Designing a small binder for a DUF192 protein

The target is a DUF192 domain-containing protein from a Deltaproteobacteria bacterium, and the binder is a 94-residue miniprotein. Every structure and binding effect here comes from computation, not experiment.

Target sequence: MAACSNTGAKREDGDPMPPKPTTSGAKVYLSTPRGEVAVEVEIVDTWPKIEKGLMHREHLAPDAGMLFKMGFESDHAFYMRNTLIPLDMIFIRKDLTVAGVVENAEPKTEKLRRVNLPSYYVLEVNGGYTRSHGVNAGARVRFEGIQP

Starting binder: MIIEHKFDEVFETKDGNIVGIVKIPYEKLKITSDKDLNLKISFVLNGKVLKEMSATADLDFLKSGNPLQNLISFEDVTEEDLKKITILIEVIEQ

Computed backbone of the complex, before any changes:
Amino acid sequence: MAACSNTGAKREDGDPMPPKPTTSGAKVYLSTPRGEVAVEVEIVDTWPKIEKGLMHREHLAPDAGMLFKMGFESDHAFYMRNTLIPLDMIFIRKDLTVAGVVENAEPKTEKLRRVNLPSYYVLEVNGGYTRSHGVNAGARVRFEGIQP
Amino acid sequence: MIIEHKFDEVFETKDGNIVGIVKIPYEKLKITSDKDLNLKISFVLNGKVLKEMSATADLDFLKSGNPLQNLISFEDVTEEDLKKITILIEVIEQ
């Protein structure tokens, strides 16, 4: 028997469903001068999901993020349209090294953010995360529970 | 082989940037190989190459209905100029 939370409760048709947990056990590990840090990630890997990203999210847990699997290695650009929280953007090469970081992208701005280097993945985390943890270009990346 | 494309959308952002969206569907690339694709992408205005980019794409990603999509901006180019840009895509197969 599941716990007596909303996930186990019987509901009438028409009641709004509670939001599902956003984490899947997938983690991205980033090397820093102070050791390895972990981000629990939601993965997006189809263009509709990539395009939506973290739009409309009012909260992102401190160690949570979204990993974009872009499907091609190129000089990707992102903007903050409909994005309500500040984000750091970590651009990751296919060889799992950080190509570069955009720090503290301002909510609701449409200025294109890019690092002008090829990347295959983008990891979005709360604004300020990379500075507070020392995540920089050249950092090594390791996946847990993520198909590369 | 070289394929011609136009920006799928051009617009001015709230911040005053002039942006083009490119969306290249798999079917337009006319690919017969099972190997991943290397692409050279050139943005040409009035016979001048304004920008070149490379892309290395997973074939399965494209075949699943995902276009090669990116956001491109240019310095000193108007929205009307972006509408005139021809995007040249050279598909390099192994």

The site runs from a target helix bearing W47, I50 and E51, along the stretch from M70 to R81, to a loop holding E110, K111, L112 and R114. Binder residues 54 to 58 lie alongside target G71 to S74, joined to it by backbone hydrogen bonds. Binder residues 66 to 71 reach from W47 to L112, while 11 to 15 face R81 and E110.

Each step mutates the parent sequence, meaning the best binder so far.

Step 1. What happens if we change T to V at position 56 and A to L at position 57?

Result: The modelled interaction gets much weaker. V56 keeps the backbone pairing with target E73, and L57, like the alanine, only grazes target G71 and F72. Elsewhere, binder M53 loses target D75 and binder L71 loses target Y79. The added bulk may disturb how the strand sits, but the two mutations cannot be separated.

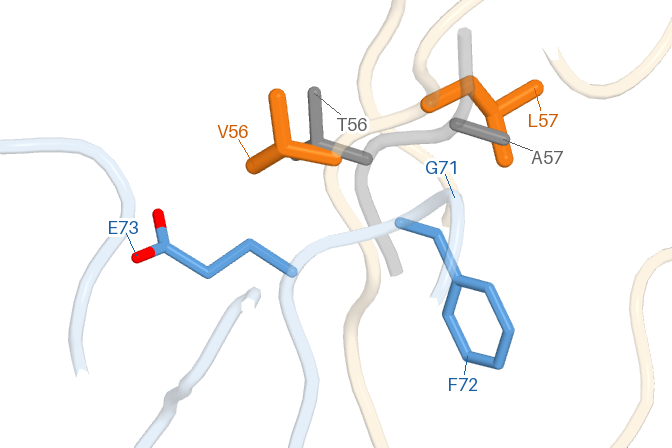
T to V at 56 and A to L at 57 near target G71, F72 and E73, with old side chains gray, new ones orange and target residues blue. The close-ups each come from a single predicted structure, whose polar contacts are dashed; the text follows the consensus of the predictions, so the two can differ.

Step 2. What about D to Y at position 15 with N to A at position 17?

Result: The pair is expected to hurt badly. D15 hydrogen-bonds to the backbone of target E110 and K111, whereas Y15 merely brushes target E106. A17 gives up a faint contact with target K111, and binder K14 lets go of E110. A short carboxylate suits backbone NH groups, so its removal is a plausible cause, though not an isolated one.

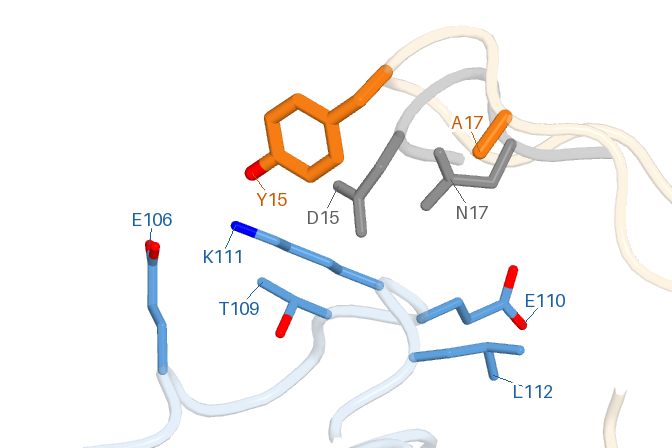
D to Y at 15 and N to A at 17 near target E106, E110 and K111.

Step 3. How does T to S at position 13 fare?

Result: Predicted binding is essentially unchanged, so the parent sequence stays. Serine rests against target E110 as threonine does, suggesting that the methyl group adds little here.

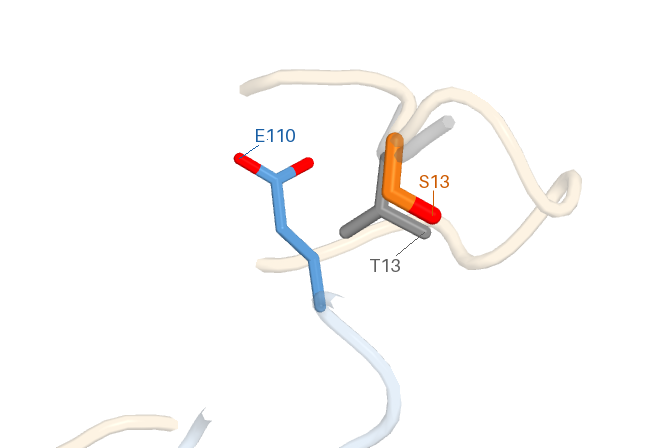
T to S at 13 beside target E110.

Step 4. What follows from F to W at position 11?

Result: The modelled interaction holds about level, and the mutation is not kept. F11 lies against target R81, while the larger indole only skims target Y79, R81 and E110. Binder K14 loses E110, but binder N66 and P67 make new contacts with target W47, perhaps evening things out.

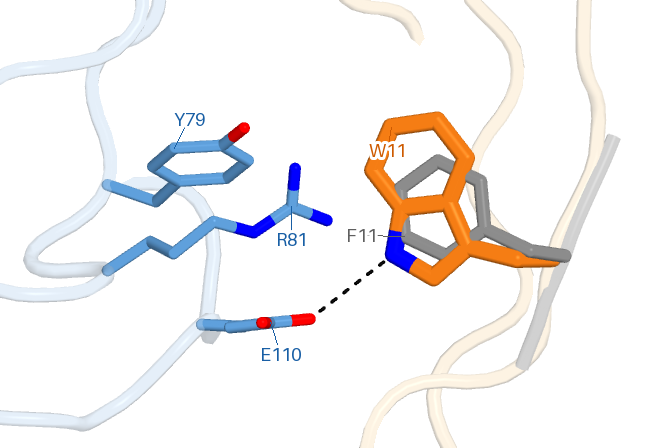
F to W at 11 near target Y79, R81 and E110.

Step 5. Suppose we change Q to S at position 69?

Result: The modelled interaction gets stronger, and this becomes the parent sequence. Glutamine hydrogen-bonds to target W47 and E51; serine gives up those bonds but still lies against W47. Binder K23 now reaches W47 and forms a salt bridge with E51, and binder F11 meets target E110, although K14 and D15 lose some hold on that loop. A shorter side chain may let the binder settle around the tryptophan.

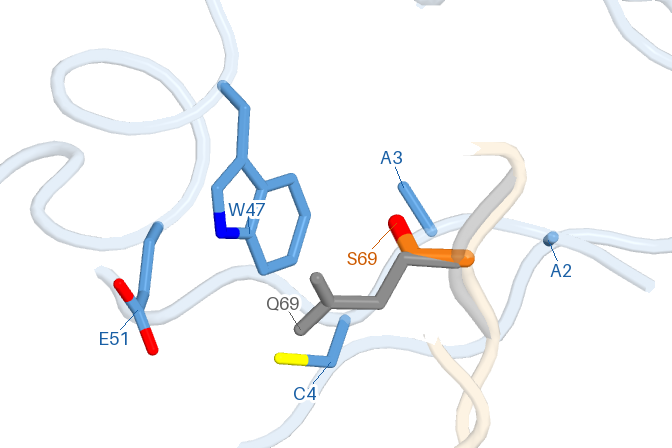
Q to S at 69 near target W47 and E51.

Step 6. What does T to W at position 56 do?

Result: It is expected to hurt. The backbone pairing with target E73 survives, and the indole reaches target K94. However, binder D58 loses the salt bridge to K94 and the packing against target Y120 that it has in the parent sequence. The ring seems to gain its contact at a neighbor's expense.

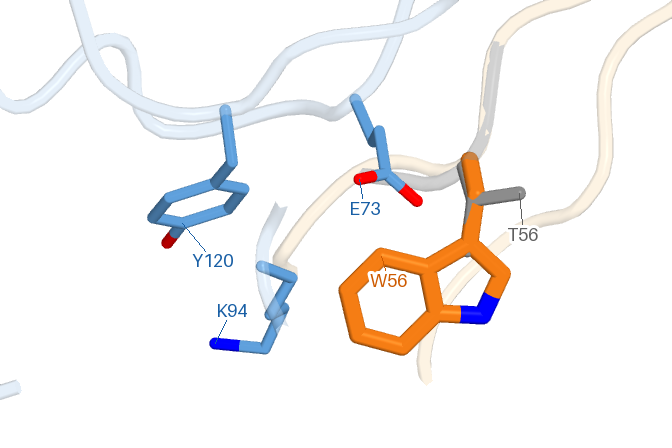
T to W at 56 near target E73, K94 and Y120.

Step 7. And K to L at position 23 together with P to L at position 67?

Result: Predicted binding falls sharply, and the binder shifts on the target. L23 still touches target W47 but cannot form a salt bridge with E51. P67 sits against W47, which L67 hardly reaches. In the new pose, binder E9 comes close to the like-charged target E51, and binder F61 leaves target I50. Either mutation could be responsible.

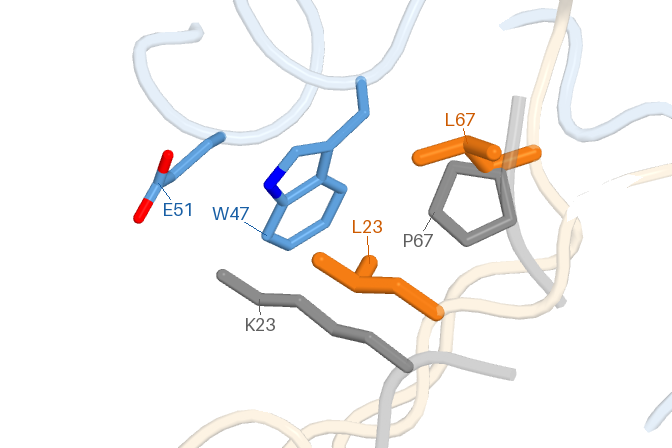
K to L at 23 and P to L at 67 near target W47 and E51.

Step 8. What comes of D to N at position 36 and I to F at position 72?

Result: The modelled interaction gets weaker. Both positions are peripheral before and after, with 36 near target K94 and 72 near target L112. Binder S54 loses its backbone hydrogen bond to target S74, and binder L71 comes away from target A77 while gaining a backbone bond to R114. The effect may therefore be indirect.

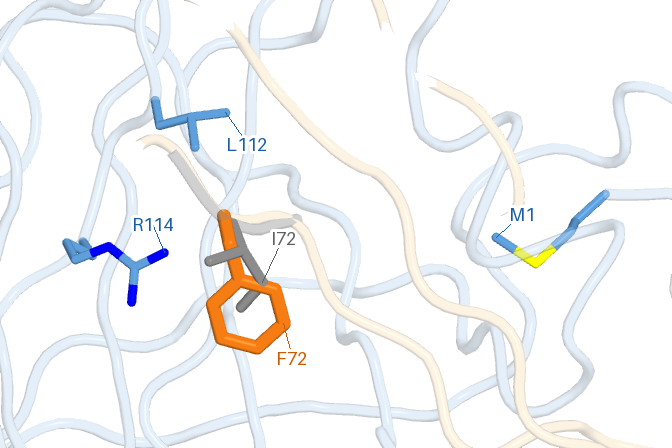
I to F at 72 near target L112 and R114.

Step 9. What if we change M to F at position 53 and N to G at position 66?

Result: A much weaker interaction is predicted. M53 lies against target M1 and D75, but the rigid phenyl ring finds no lasting partner, and the adjacent S54 loses its bond to target S74. N66 nestles against target T46 and W47 and hydrogen-bonds to the W47 backbone, whereas glycine keeps only a trace of contact. Both mutations remove contacts, so either may contribute.

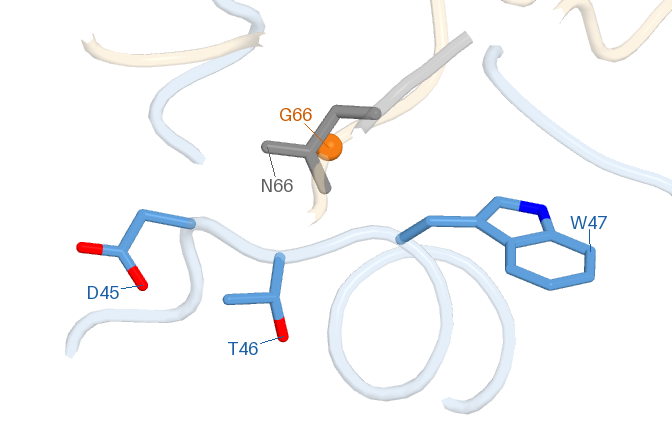
N to G at 66 near target D45, T46 and W47.

Step 10. How about F to K at position 11 with P to G at position 67?

Result: These are expected to hurt severely, and no reliable bound arrangement emerges. In the parent sequence, F11 lies on target Y79 and E110, and P67 on target W47. Losing a ring at each end of the site could explain the outcome, but the new contacts are unknown.

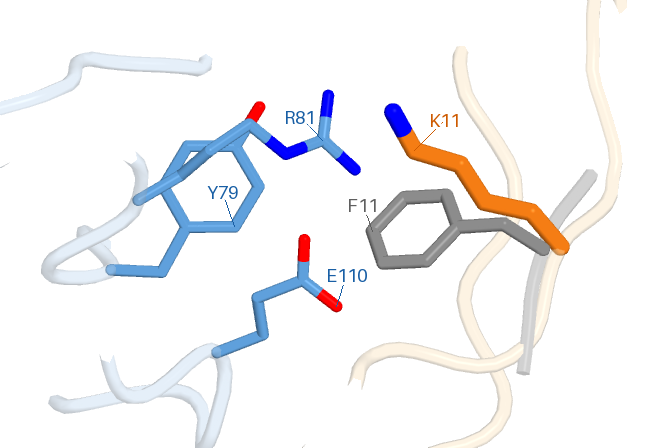
F to K at 11 near target Y79, R81 and E110, with the variant laid onto the parent sequence's pose.

Step 11. Where do M to F at position 53 and S to M at position 69 take us?

Result: The modelled interaction gets far weaker. F53 again lacks methionine's contact with target D75, and the bond from binder S54 to target S74 again disappears. M69 keeps target W47 and adds target N6. The repeated pattern casts suspicion on F53, though it is never tested alone and a long side chain at 69 may also cost something.

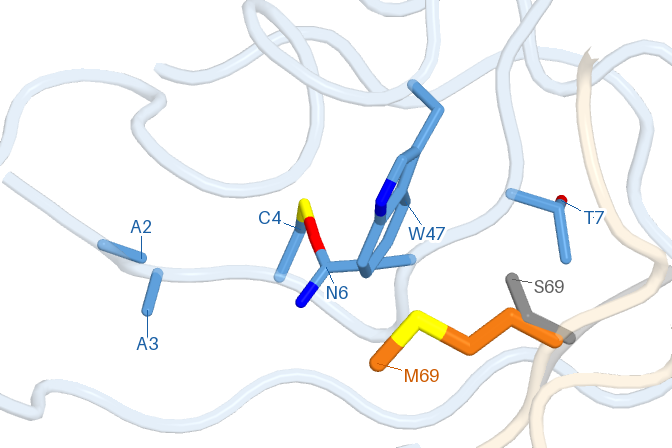
S to M at 69 near target N6 and W47.

Step 12. What is the effect of K to Q at position 23?

Result: It makes no real difference to predicted binding, and K23 stays. Glutamine loses the salt bridge with target E51 and most of the contact with W47, while binder L71 gains a backbone bond to target R114. The salt bridge looks dispensable, so its loss is unlikely to explain step 7 by itself.

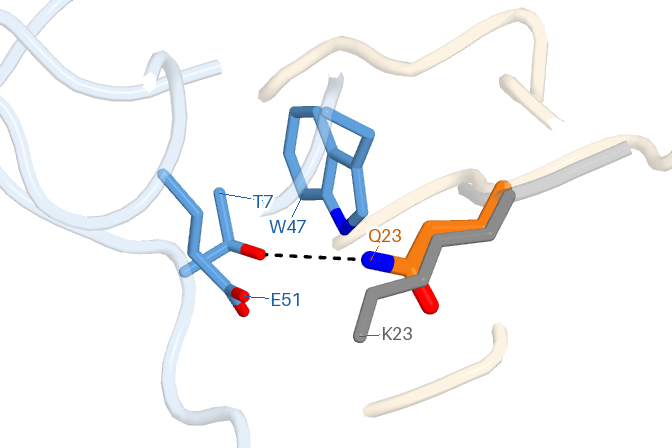
K to Q at 23 near target W47 and E51.

Step 13. What happens with F to W at position 11 and T to S at position 13 together?

Result: The combination is expected to help, and it becomes the parent sequence. W11 keeps the packing on target Y79 and hydrogen-bonds to target E110, which a phenyl ring cannot do. S13 draws back from E110, possibly making room. Binder I21 meets target W47 and binder L71 bonds to target R114, while the K23 salt bridge goes. Each mutation was neutral alone in the starting binder, so the predicted gain may depend on their pairing, on S69, or on both.

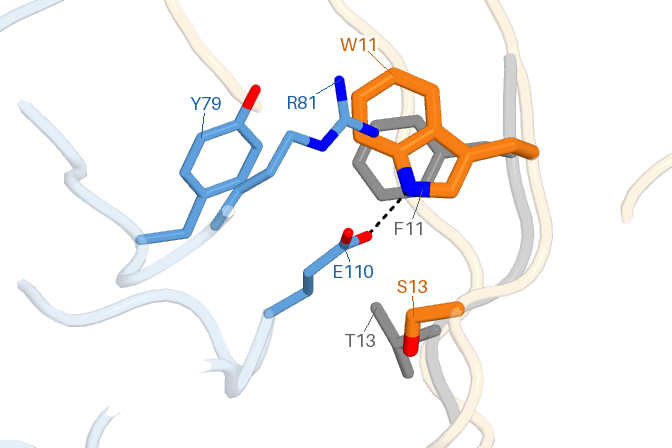
F to W at 11 and T to S at 13 near target Y79, R81 and E110.

Step 14. What about V to K at position 19?

Result: The modelled interaction weakens. Valine makes a nonpolar contact with target L112. Lysine keeps it and reaches target E110, but without a salt bridge. Binder I21 and N66 lose packing on target W47, and binder L71 loses its bond to target R114. A long, charged side chain probably fits this spot less well.

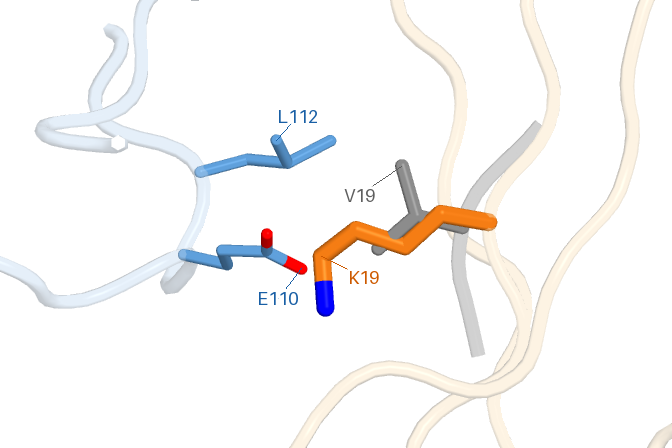
V to K at 19 near target E110 and L112.

Step 15. How does I to V at position 72 turn out?

Result: This is expected to hurt. Isoleucine lightly touches target L112 and R114, valine only L112, and the backbone bond from binder L71 to R114 is lost. Isoleucine may help position its strand, though such faint contacts explain little.

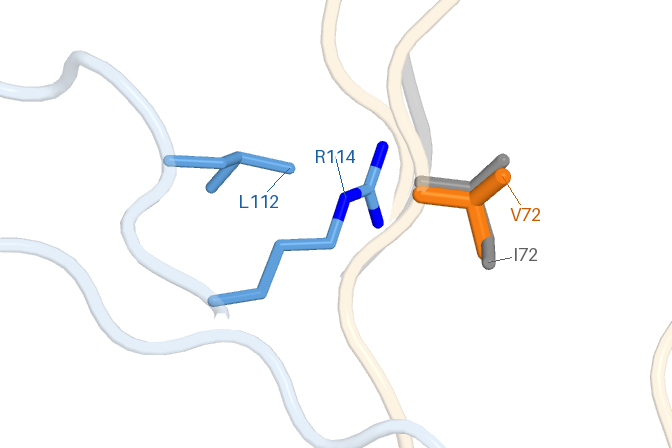
I to V at 72 near target L112 and R114.

Step 16. Suppose we change F to W at position 61 and V to I at position 91?

Result: Predicted binding stays about where it was, and neither mutation is kept. From the binder's helix, F61 covers target I50, M70, G71 and F72, while W61 keeps M70 and G71. Position 91 has no lasting target contact either way. The patch appears to tolerate the larger ring without rewarding it.

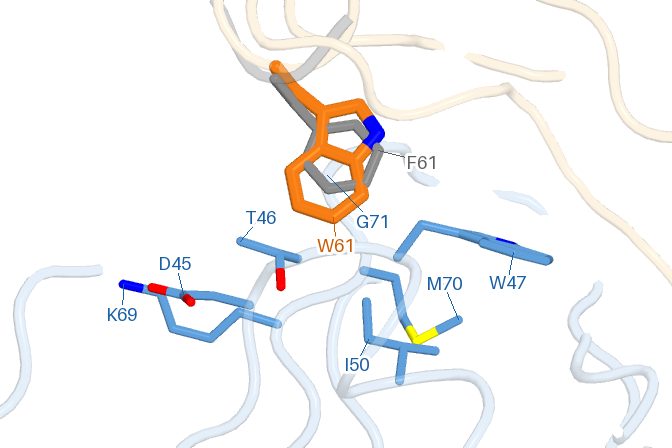
F to W at 61 near target I50, M70 and G71.

Step 17. What does A to N at position 57 bring?

Result: The modelled interaction gets much weaker. Alanine only grazes target G71 and F72, whereas asparagine presses against F72. Binder N70 loses its hydrogen bond to the target A77 backbone, and binder L71 loses target F78. With leucine here also part of a poor variant in step 1, the likely reading is that space is tight.

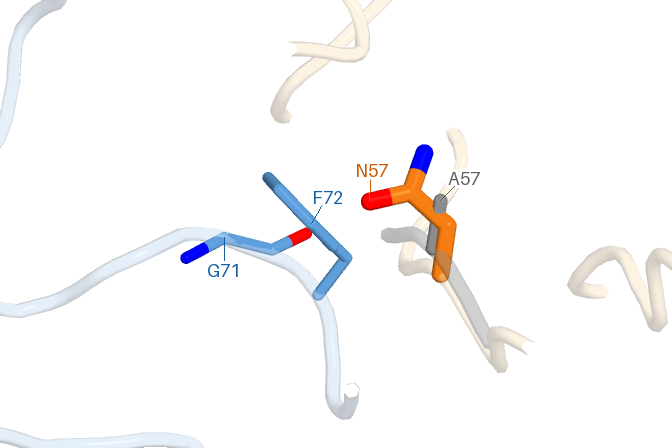
A to N at 57 near target G71 and F72.

The best design overall comes from step 13 and carries Q to S at position 69, F to W at position 11 and T to S at position 13. Its modelled interface is confident, and it is predicted to bind more strongly than the starting binder.

Final binder: MIIEHKFDEVWESKDGNIVGIVKIPYEKLKITSDKDLNLKISFVLNGKVLKEMSATADLDFLKSGNPLSNLISFEDVTEEDLKKITILIEVIEQ

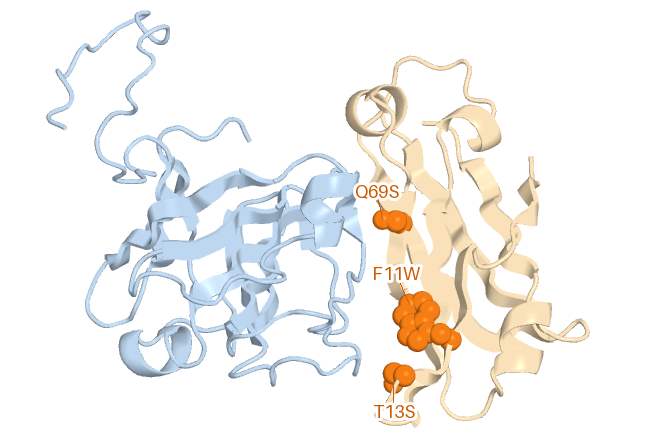
The final complex, with the target pale blue, the binder pale orange and side chains that differ from the start as orange spheres.

So what does this target want? The predictions favor a binder strand whose backbone, at S54, T56 and D58, bonds to target S74, E73 and G71. Along it they favor methionine at 53, threonine at 56, a small alanine at 57 and aspartate at 58, facing target K94 and Y120. An aromatic ring at binder 61 covers target M70 and G71.

Around target W47, they favor a small serine at binder 69, supported by I21, N66 and P67, while position 23 accepts lysine or glutamine. Binder N70 bonds to the target backbone at D75 and A77. The nonpolar L71 and V19 meet target L112, with isoleucine preferred at 72. Near target Y79 and E110, the favored binder pair is W11 with S13.

The predictions argue against tryptophan at 56, a larger residue at 57, lysine at 19 and valine at 72. Phenylalanine at 53 and replacements of D15, N66 or P67 also look risky, though these were tested only alongside other mutations. A new contact at the mutated position is not enough, since it often comes with the loss of others nearby.